# A helical minibinder against a kinesin light chain

A methionine on the target's surface gathers leucine, phenylalanine and glutamine side chains from both helices of the starting binder. It belongs to a kinesin light chain from Rotaria, possibly just one domain of the protein. All structures and outcomes here come from computation, and none has been measured.

Target: MGEYSKALSSYERSLEIKKIALPPNHPDLASSYVNIGTVYAKKGEYSKALSSYERSFEIRKIALPPNHPDFAQSYNNIAVVYDNMGEYSKALTYYEKAQEIWKKSLPPTHPHIAMVKTNIEDVKKKM

Starting binder, 63 residues: SKEELEERYERYKELAIAFFKLAVRLAGEGDVDDPFDREELANFIFQAASFARKAERTRRLLQ

Modelled complex:
């Protein structure tokens, strides 16, 4: 727990420097928000994790084509948080969005394919 | 059922290993200055650890 707070402080300081140095829709800002969101998710602070992941998603929407694999990762990250919150119907929706993109962009043997299939199966058992 | 838990255990273990291998490969071949590569590395490590914990939890239920 204390290590996550130190990591979070470091990421937030780095983010503030990047906001001054970079255009507002720069990919490095999106990556910073993902890292912050992941730390919040590890701490169990799911609302803050969602806010960070959604901020990253909005930046990437401007910078990337609609079927870019990073959108699948964004959808999966959001789904995992909803899954941990017990919002299984929302989690399933986002897992299925991630799966659709990855099936089009990755070979069927890619670990992301197996992961999202497993996550969908697991969440359906909780519904 | 015990059979279902065994299938889950193997699946979680395989996923943990797969993401660990992706993390190792990216750490060796990636660009440390590329923010996407840094993000992907963190994600692969997180997924590997998450599935490893699920595998261990499932293994304990089988004992």
């Amino acid at each position: 727990m204390g290590e996550y707070s130190k990591a979070l402080s470091s990421y937030e300081r780095s983010l503030e420097i990047k906001k001054i140095a970079l255009p507002p829709n720069h990919p490095d800002l999106a990556s910073s928000y993902v890292n912050i969101g992941t730390v919040y998710a590890k701490k169990g602070e799911y609302s803050k994790a969602l806010s960070s992941y959604e901020r990253s998603f909005e930046i990437r929407k401007i910078a990337l084509p609609p079927n870019h694999p990073d959108f699948a990762q964004s959808y999966n990250n959001i789904a995992v948080v909803y899954d941990n919150m017990g919002e299984y119907s929302k989690a399933l929706t986002y897992y299925e969005k991630a799966q659709e993109i990855w099936k089009k962009s990755l070979p069927p043997t890619h670990p992301h394919i197996a992961m999202v299939k497993t996550n969908i199966e697991d969440v359906k058992k909780k519904m | 059922s015990k059979e279902e838990l065994e299938e889950r255990y193997e699946r979680y273990k395989e996923l943990a290993i797969a993401f660990f291998k992706l993390a190792v490969r990216l750490a060796g071949e990636g660009d440390v200055d590329d923010p996407f590569d840094r993000e992907e590395l963190a994600n692969f490590i997180f997924q590997a650890a998450s599935f490893a914990r699920k595998a261990e939890r499932t293994r304990r239920l089988l004992q």

That methionine is target M115. The binder's first helix lies along target P111 to D122, and its second reaches across to target D28, S31 and R60. Each design mutates the baseline, meaning the best binder so far.

## The second helix near V80 and K42

S50R replaces a serine that has no steady contact with the target. In predicted binding, the advantage goes to the variant. The arginine rests against target V80 and hydrogen-bonds to target N119, probably because it spans a gap that serine cannot. Binder R8 also gains a salt bridge to target D122. S50R joins the baseline.

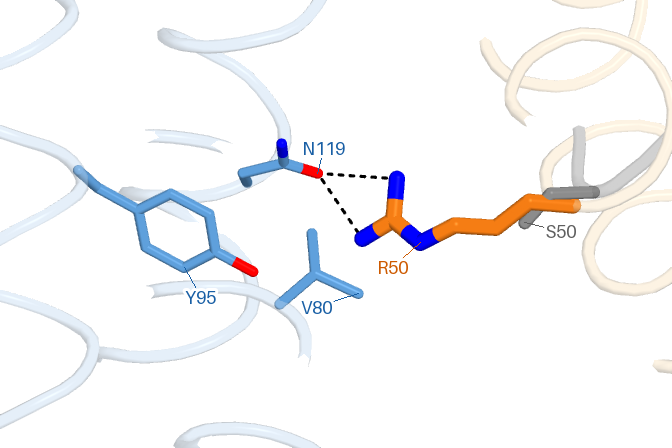
S50R with target V80, Y95 and N119, showing the old side chain in gray, the new one in orange and target residues in blue. Here and below, any dashes link polar atoms that lie close in one sampled model; only those that persist from model to model count as bonds in the text.

F46L shrinks a side chain lying against target T38 and K42. Following this mutation, the binder is predicted to hold about as tightly as the baseline. Leucine only grazes those residues, and binder R50 loses touch with target V80, so these contacts seem dispensable at this stage. F46 stays.

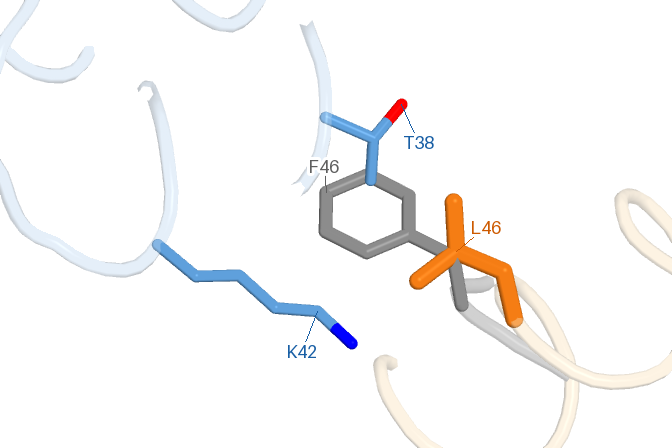
F46L with target T38 and K42.

The next design pairs I17A, at a position with no steady target contact, with R50F, which replaces the arginine touching target V80 and N119. It probably binds more loosely than the baseline, according to the prediction. Neither new residue engages the target. Losing arginine's reach and hydrogen bond could explain this, but I17A might also disturb the binder's own packing. Neither is kept.

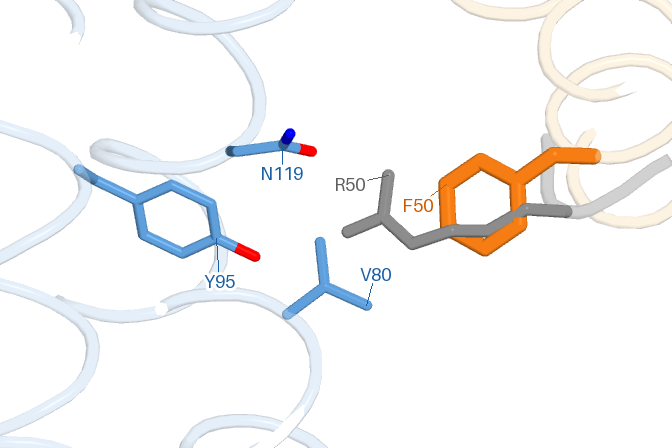
R50F with target V80, Y95 and N119.

## Along D122, Q73, R60 and D28

Y12K replaces a tyrosine that leans on target T118 and D122 and hydrogen-bonds to the latter. The predicted advantage lies heavily with the baseline. The variant cannot be placed reliably, so its contacts are unknown. Although lysine could in principle pair with aspartate, it may be a poor substitute for a broad, rigid ring.

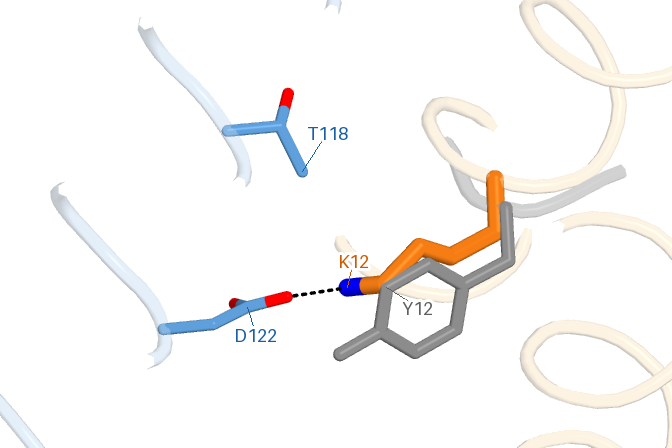
Y12K with target T118 and D122.

N43H changes an asparagine resting against target Q73. With this mutation, the binder is expected to hold less tightly. Histidine merely brushes target Q73, N77 and H112, suggesting that its bulkier ring does not settle into this space.

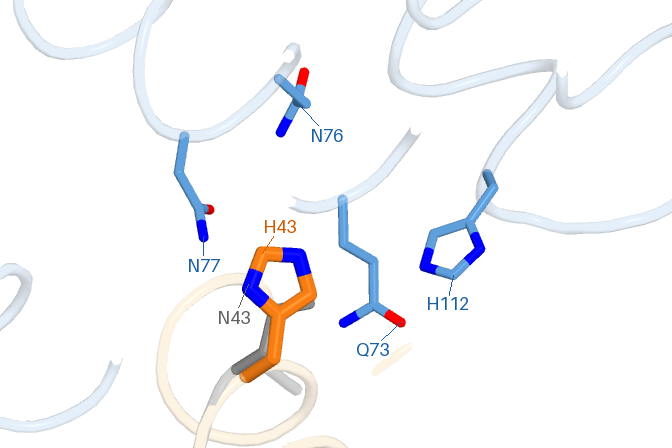
N43H with target Q73, N76, N77 and H112.

E39D shortens a glutamate that touches target S31 and V34, hydrogen-bonds to S31 and forms a salt bridge with target R60. The prediction points to much looser binding. Aspartate retains only a faint contact with S31. The charge is unchanged, so the likely problem is reach: one methylene fewer leaves the carboxylate short of its partners.

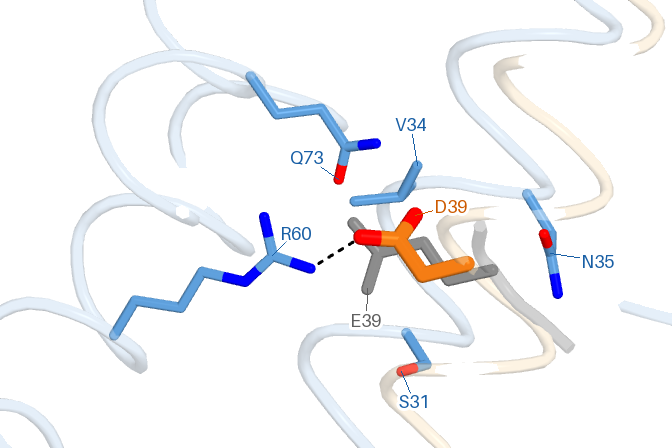
E39D with target S31, V34, N35, R60 and Q73.

P35H replaces a proline sitting against target D28. In predicted binding, variant and baseline tie. Histidine touches target P27, D28 and S31 and hydrogen-bonds to D28. These additions may only offset the loss of proline's rigidity, and P35 stays.

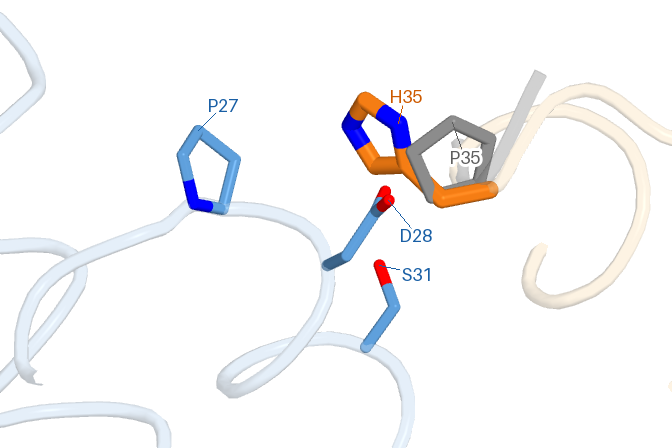
P35H with target P27, D28 and S31.

## The surface around M115 and T118

Q47Y changes a glutamine that lies against target M115. Following this mutation, the binder is predicted to bind more tightly. Tyrosine keeps that contact while also touching and hydrogen-bonding to target N77. A ring tipped with a hydroxyl plausibly suits this border between nonpolar and polar surface. Nearby, binder F46 reaches target V80, and binder R50 forms a salt bridge with target D83. Q47Y is carried forward.

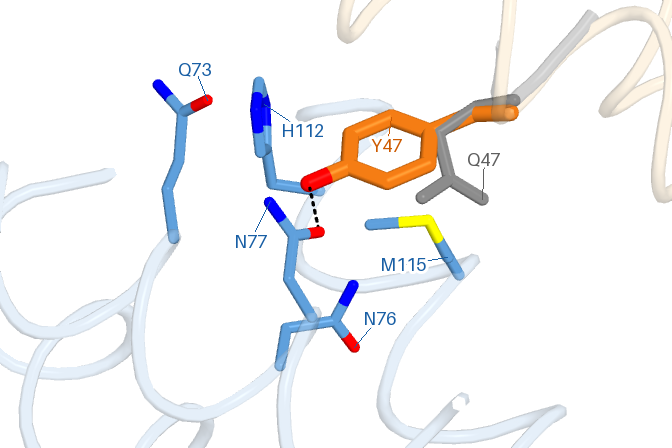
Q47Y with target Q73, N76, N77, H112 and M115.

L15Y enlarges a leucine nestled against target A114, M115 and T118. The model marks it as probably far looser than the baseline. No dependable bound arrangement emerges, though a plausible reading is that tyrosine is too large for the space.

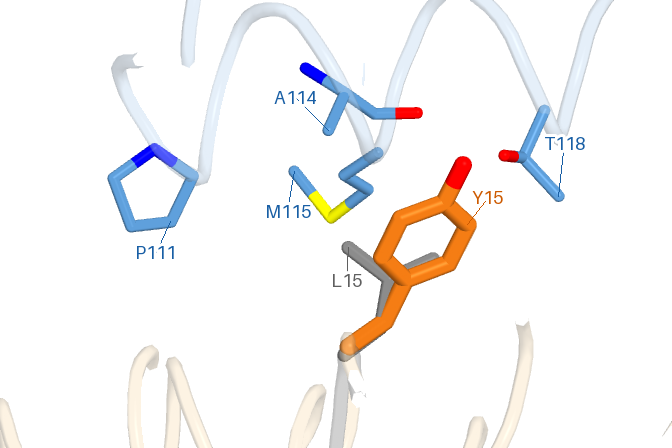
L15Y laid onto the earlier design's pose, with target P111, A114, M115 and T118.

L15V puts a smaller residue in place of that same leucine. Predicted binding favors the baseline by a wide margin. The variant's placement is again uncertain. Valine is shorter and less comfortable in a helix, so hydrophobicity alone appears insufficient here.

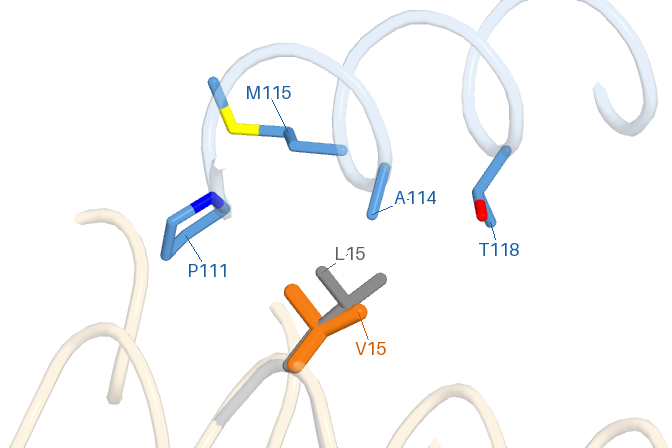
L15V laid onto the earlier design's pose, with target P111, A114, M115 and T118.

R11T and R38S come together. Binder R11 touches target T118 and forms a salt bridge with target E121, while binder R38 sits near the like charge of target K18. The double mutant is expected to bind about as tightly as the baseline. Threonine still touches T118, serine hydrogen-bonds to target N35, and binder R8 takes up the bridge to E121, perhaps compensating for R11. Neither mutation is kept.

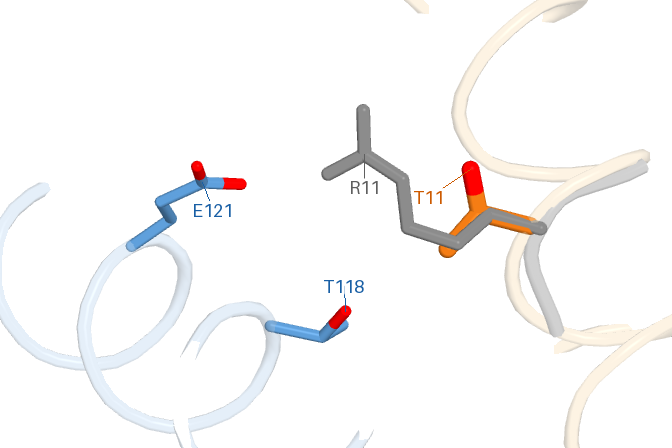
R11T with target T118 and E121.

## The second helix from P35 to A49

R38S alone removes the positive charge near target K18. The prediction is probably indistinguishable from the baseline's. Serine again hydrogen-bonds to target N35, yet neither that bond nor relief of the repulsion yields a net gain. Read with the previous design, this suggests that R11T is also roughly neutral. R38 stays.

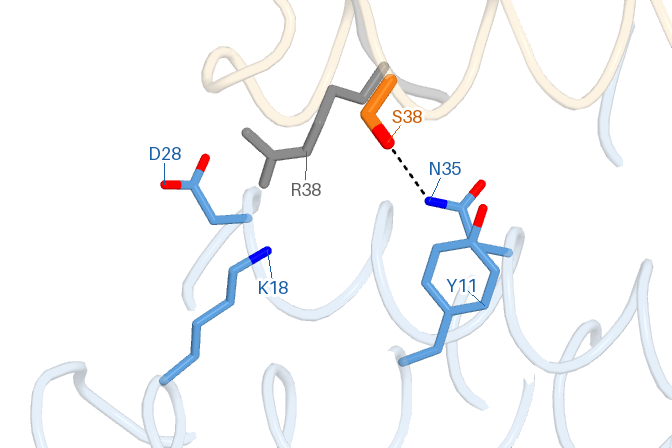
R38S with target Y11, K18, D28 and N35.

F36E replaces a phenylalanine that, in this baseline, only skims target S31, R60 and D70. Predicted binding comes out level. Glutamate lies near the like charge of D70 without evident cost, perhaps because this edge is open to water. F36 stays.

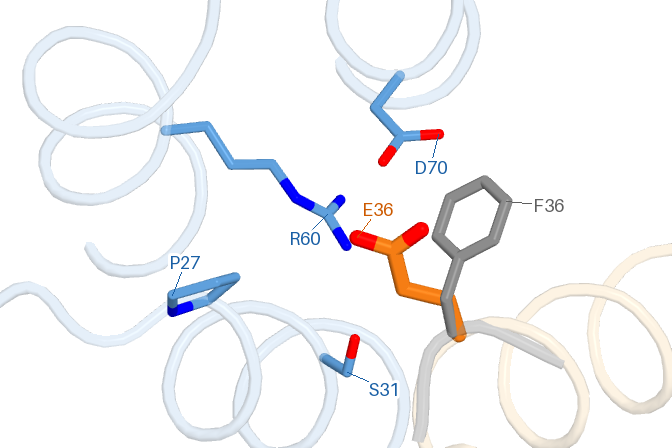
F36E with target P27, S31, R60 and D70.

N43V and A49E are made together. Binder N43 now hydrogen-bonds to target Q73 and N77, whereas binder A49 has no steady partner. With both mutations, the binder is predicted to hold more tightly. Valine rests against Q73, and glutamate forms a salt bridge with target K42. Binder E40 and Y47 also gain hydrogen bonds to target Q73 and N76, respectively. A compact residue at 43, the new charge pair, or both could be responsible. Both enter the baseline.

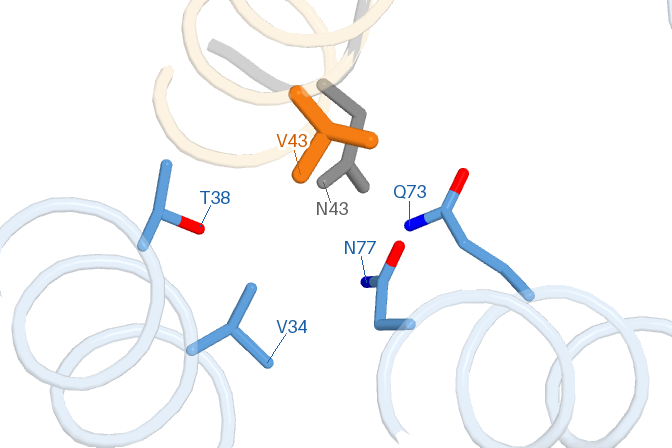
N43V with target V34, T38, Q73 and N77.

P35G removes the proline ring lying against target D28. The modelled advantage goes to the baseline. Glycine makes no steady contact, and binder Y47 no longer lies snugly against target N77. Since histidine was tolerated earlier, this position may need a side chain that reaches D28, or simply a backbone less flexible than glycine's.

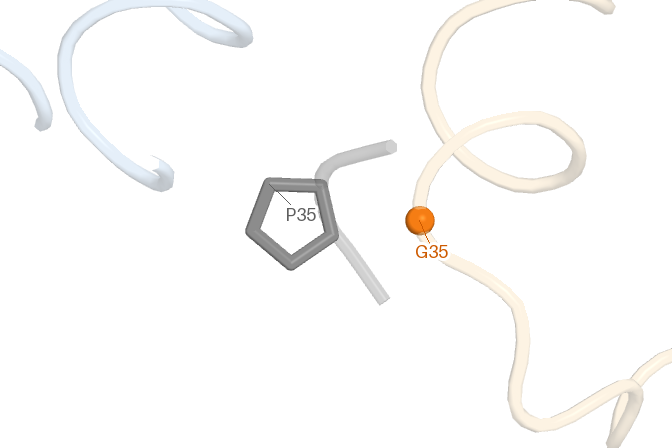
P35G, with the old binder laid onto the new pose and no target residue close enough to be drawn.

R38S returns on the updated baseline, where the arginine still neighbors target K18. This time the binder is expected to bind less tightly. Serine scarcely reaches target N35. Binder F36 and D37 meet target S10, Y11 and S14, while binder P35 leaves target D28 and binder E40 loses its bond to target Q73. This region apparently shifts, so the effect of R38S seems to depend on the surrounding sequence.

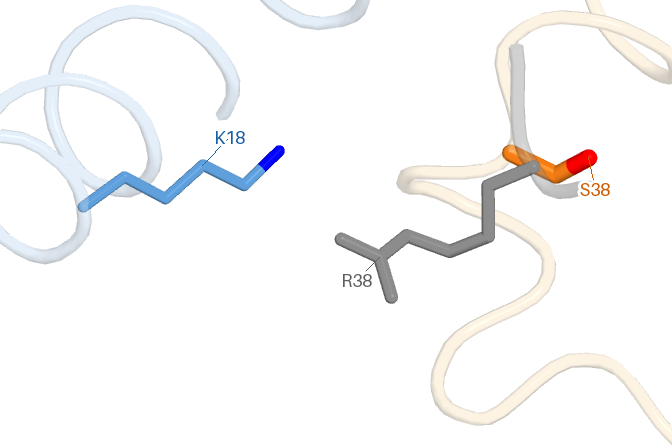
R38S with target K18.

## The first helix

L15F places an aromatic ring where leucine meets target A114, M115 and T118. The prediction indicates much looser binding than the baseline's. Phenylalanine touches the same residues, but binder Y12 no longer rests against target T118 and D122. The ring may wedge the helix away. Taken with tyrosine and valine, this points to a requirement for leucine's size and shape.

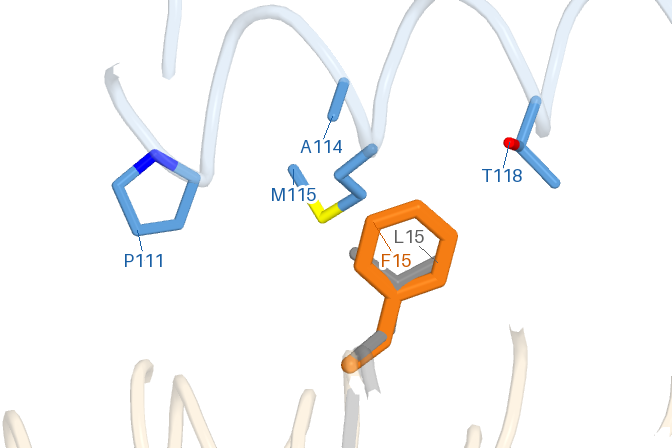
L15F with target P111, A114, M115 and T118.

K2R and E7R change positions that have no steady target contacts. In predicted binding, the result is a tie. Neither arginine engages the target, which likely explains the indifference, and neither is retained.

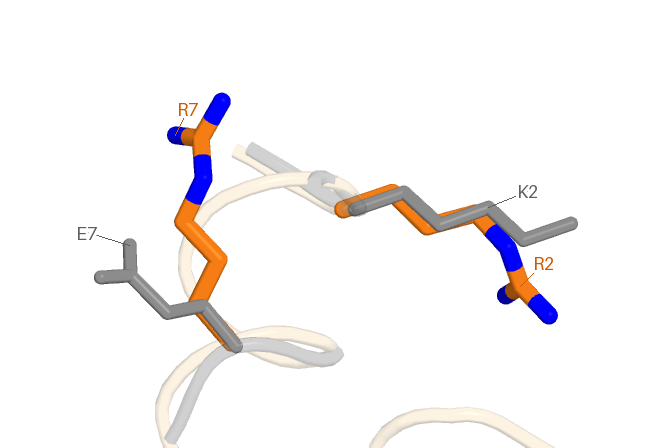
K2R and E7R, with no target residue close enough to be drawn.

Y12H is paired with F36I. Binder Y12 lies against target T118 and D122 and hydrogen-bonds to D122, while binder F36 now touches target D70. Following these mutations, the binder is predicted to hold less tightly. Histidine keeps the hydrogen bond but loses the packing, and isoleucine only grazes target S31. Reduced ring contact at 12 would agree with Y12K, although F36I may contribute. Both are dropped.

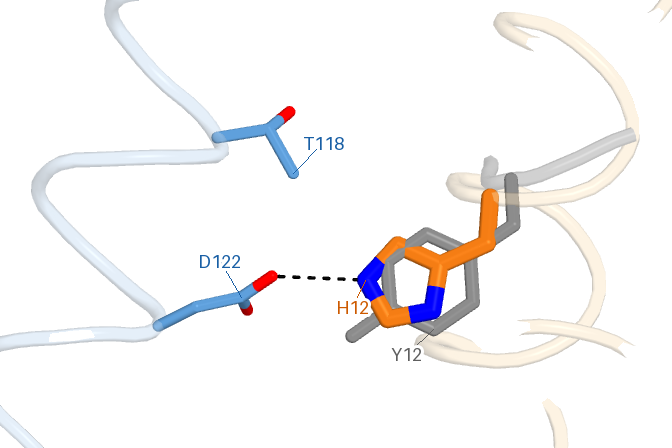
Y12H with target T118 and D122.

## The whole interface

The best design overall carries N43V, Q47Y, A49E and S50R. Its interface is modelled with confidence, and it is predicted to bind far better than the start.

Final binder: SKEELEERYERYKELAIAFFKLAVRLAGEGDVDDPFDREELAVFIFYAERFARKAERTRRLLQ

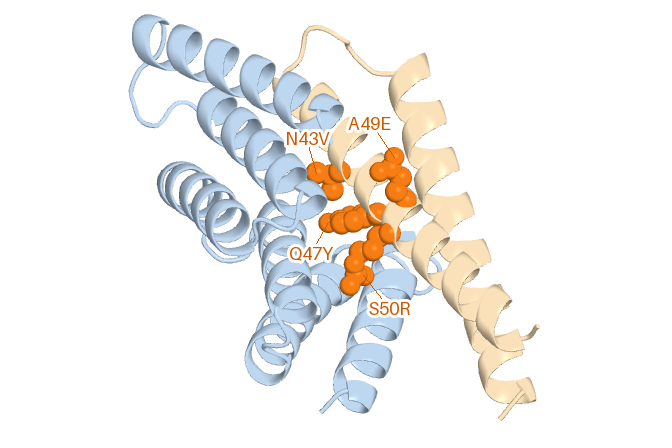
The final complex, with the target in pale blue, the binder in pale orange and side chains that differ from the start as orange spheres.

On the binder's first helix, the predictions favor leucine at 15 against target A114, M115 and T118, and tyrosine at 12 for both packing and hydrogen bonding at target D122. Binder A18, F19, L22, F44 and F51 complete the nonpolar cover over target P111, H112 and M115, though they are untested.

On the second helix, they favor glutamate at 39 to reach target S31 and R60, tyrosine at 47 to link target M115 with N76 and N77, and arginine at 50 beside target V80 and D83. Compact valine at 43 and glutamate at 49, facing target Q73 and K42, are favored as a pair.

Binder positions 2, 7, 11, 36 and 46 appear more forgiving, at least for some substitutions. The predictions argue against aromatic rings or valine at 15, lysine at 12, a shorter acid at 39, histidine at 43, glycine at 35 and, in the final sequence, serine at 38.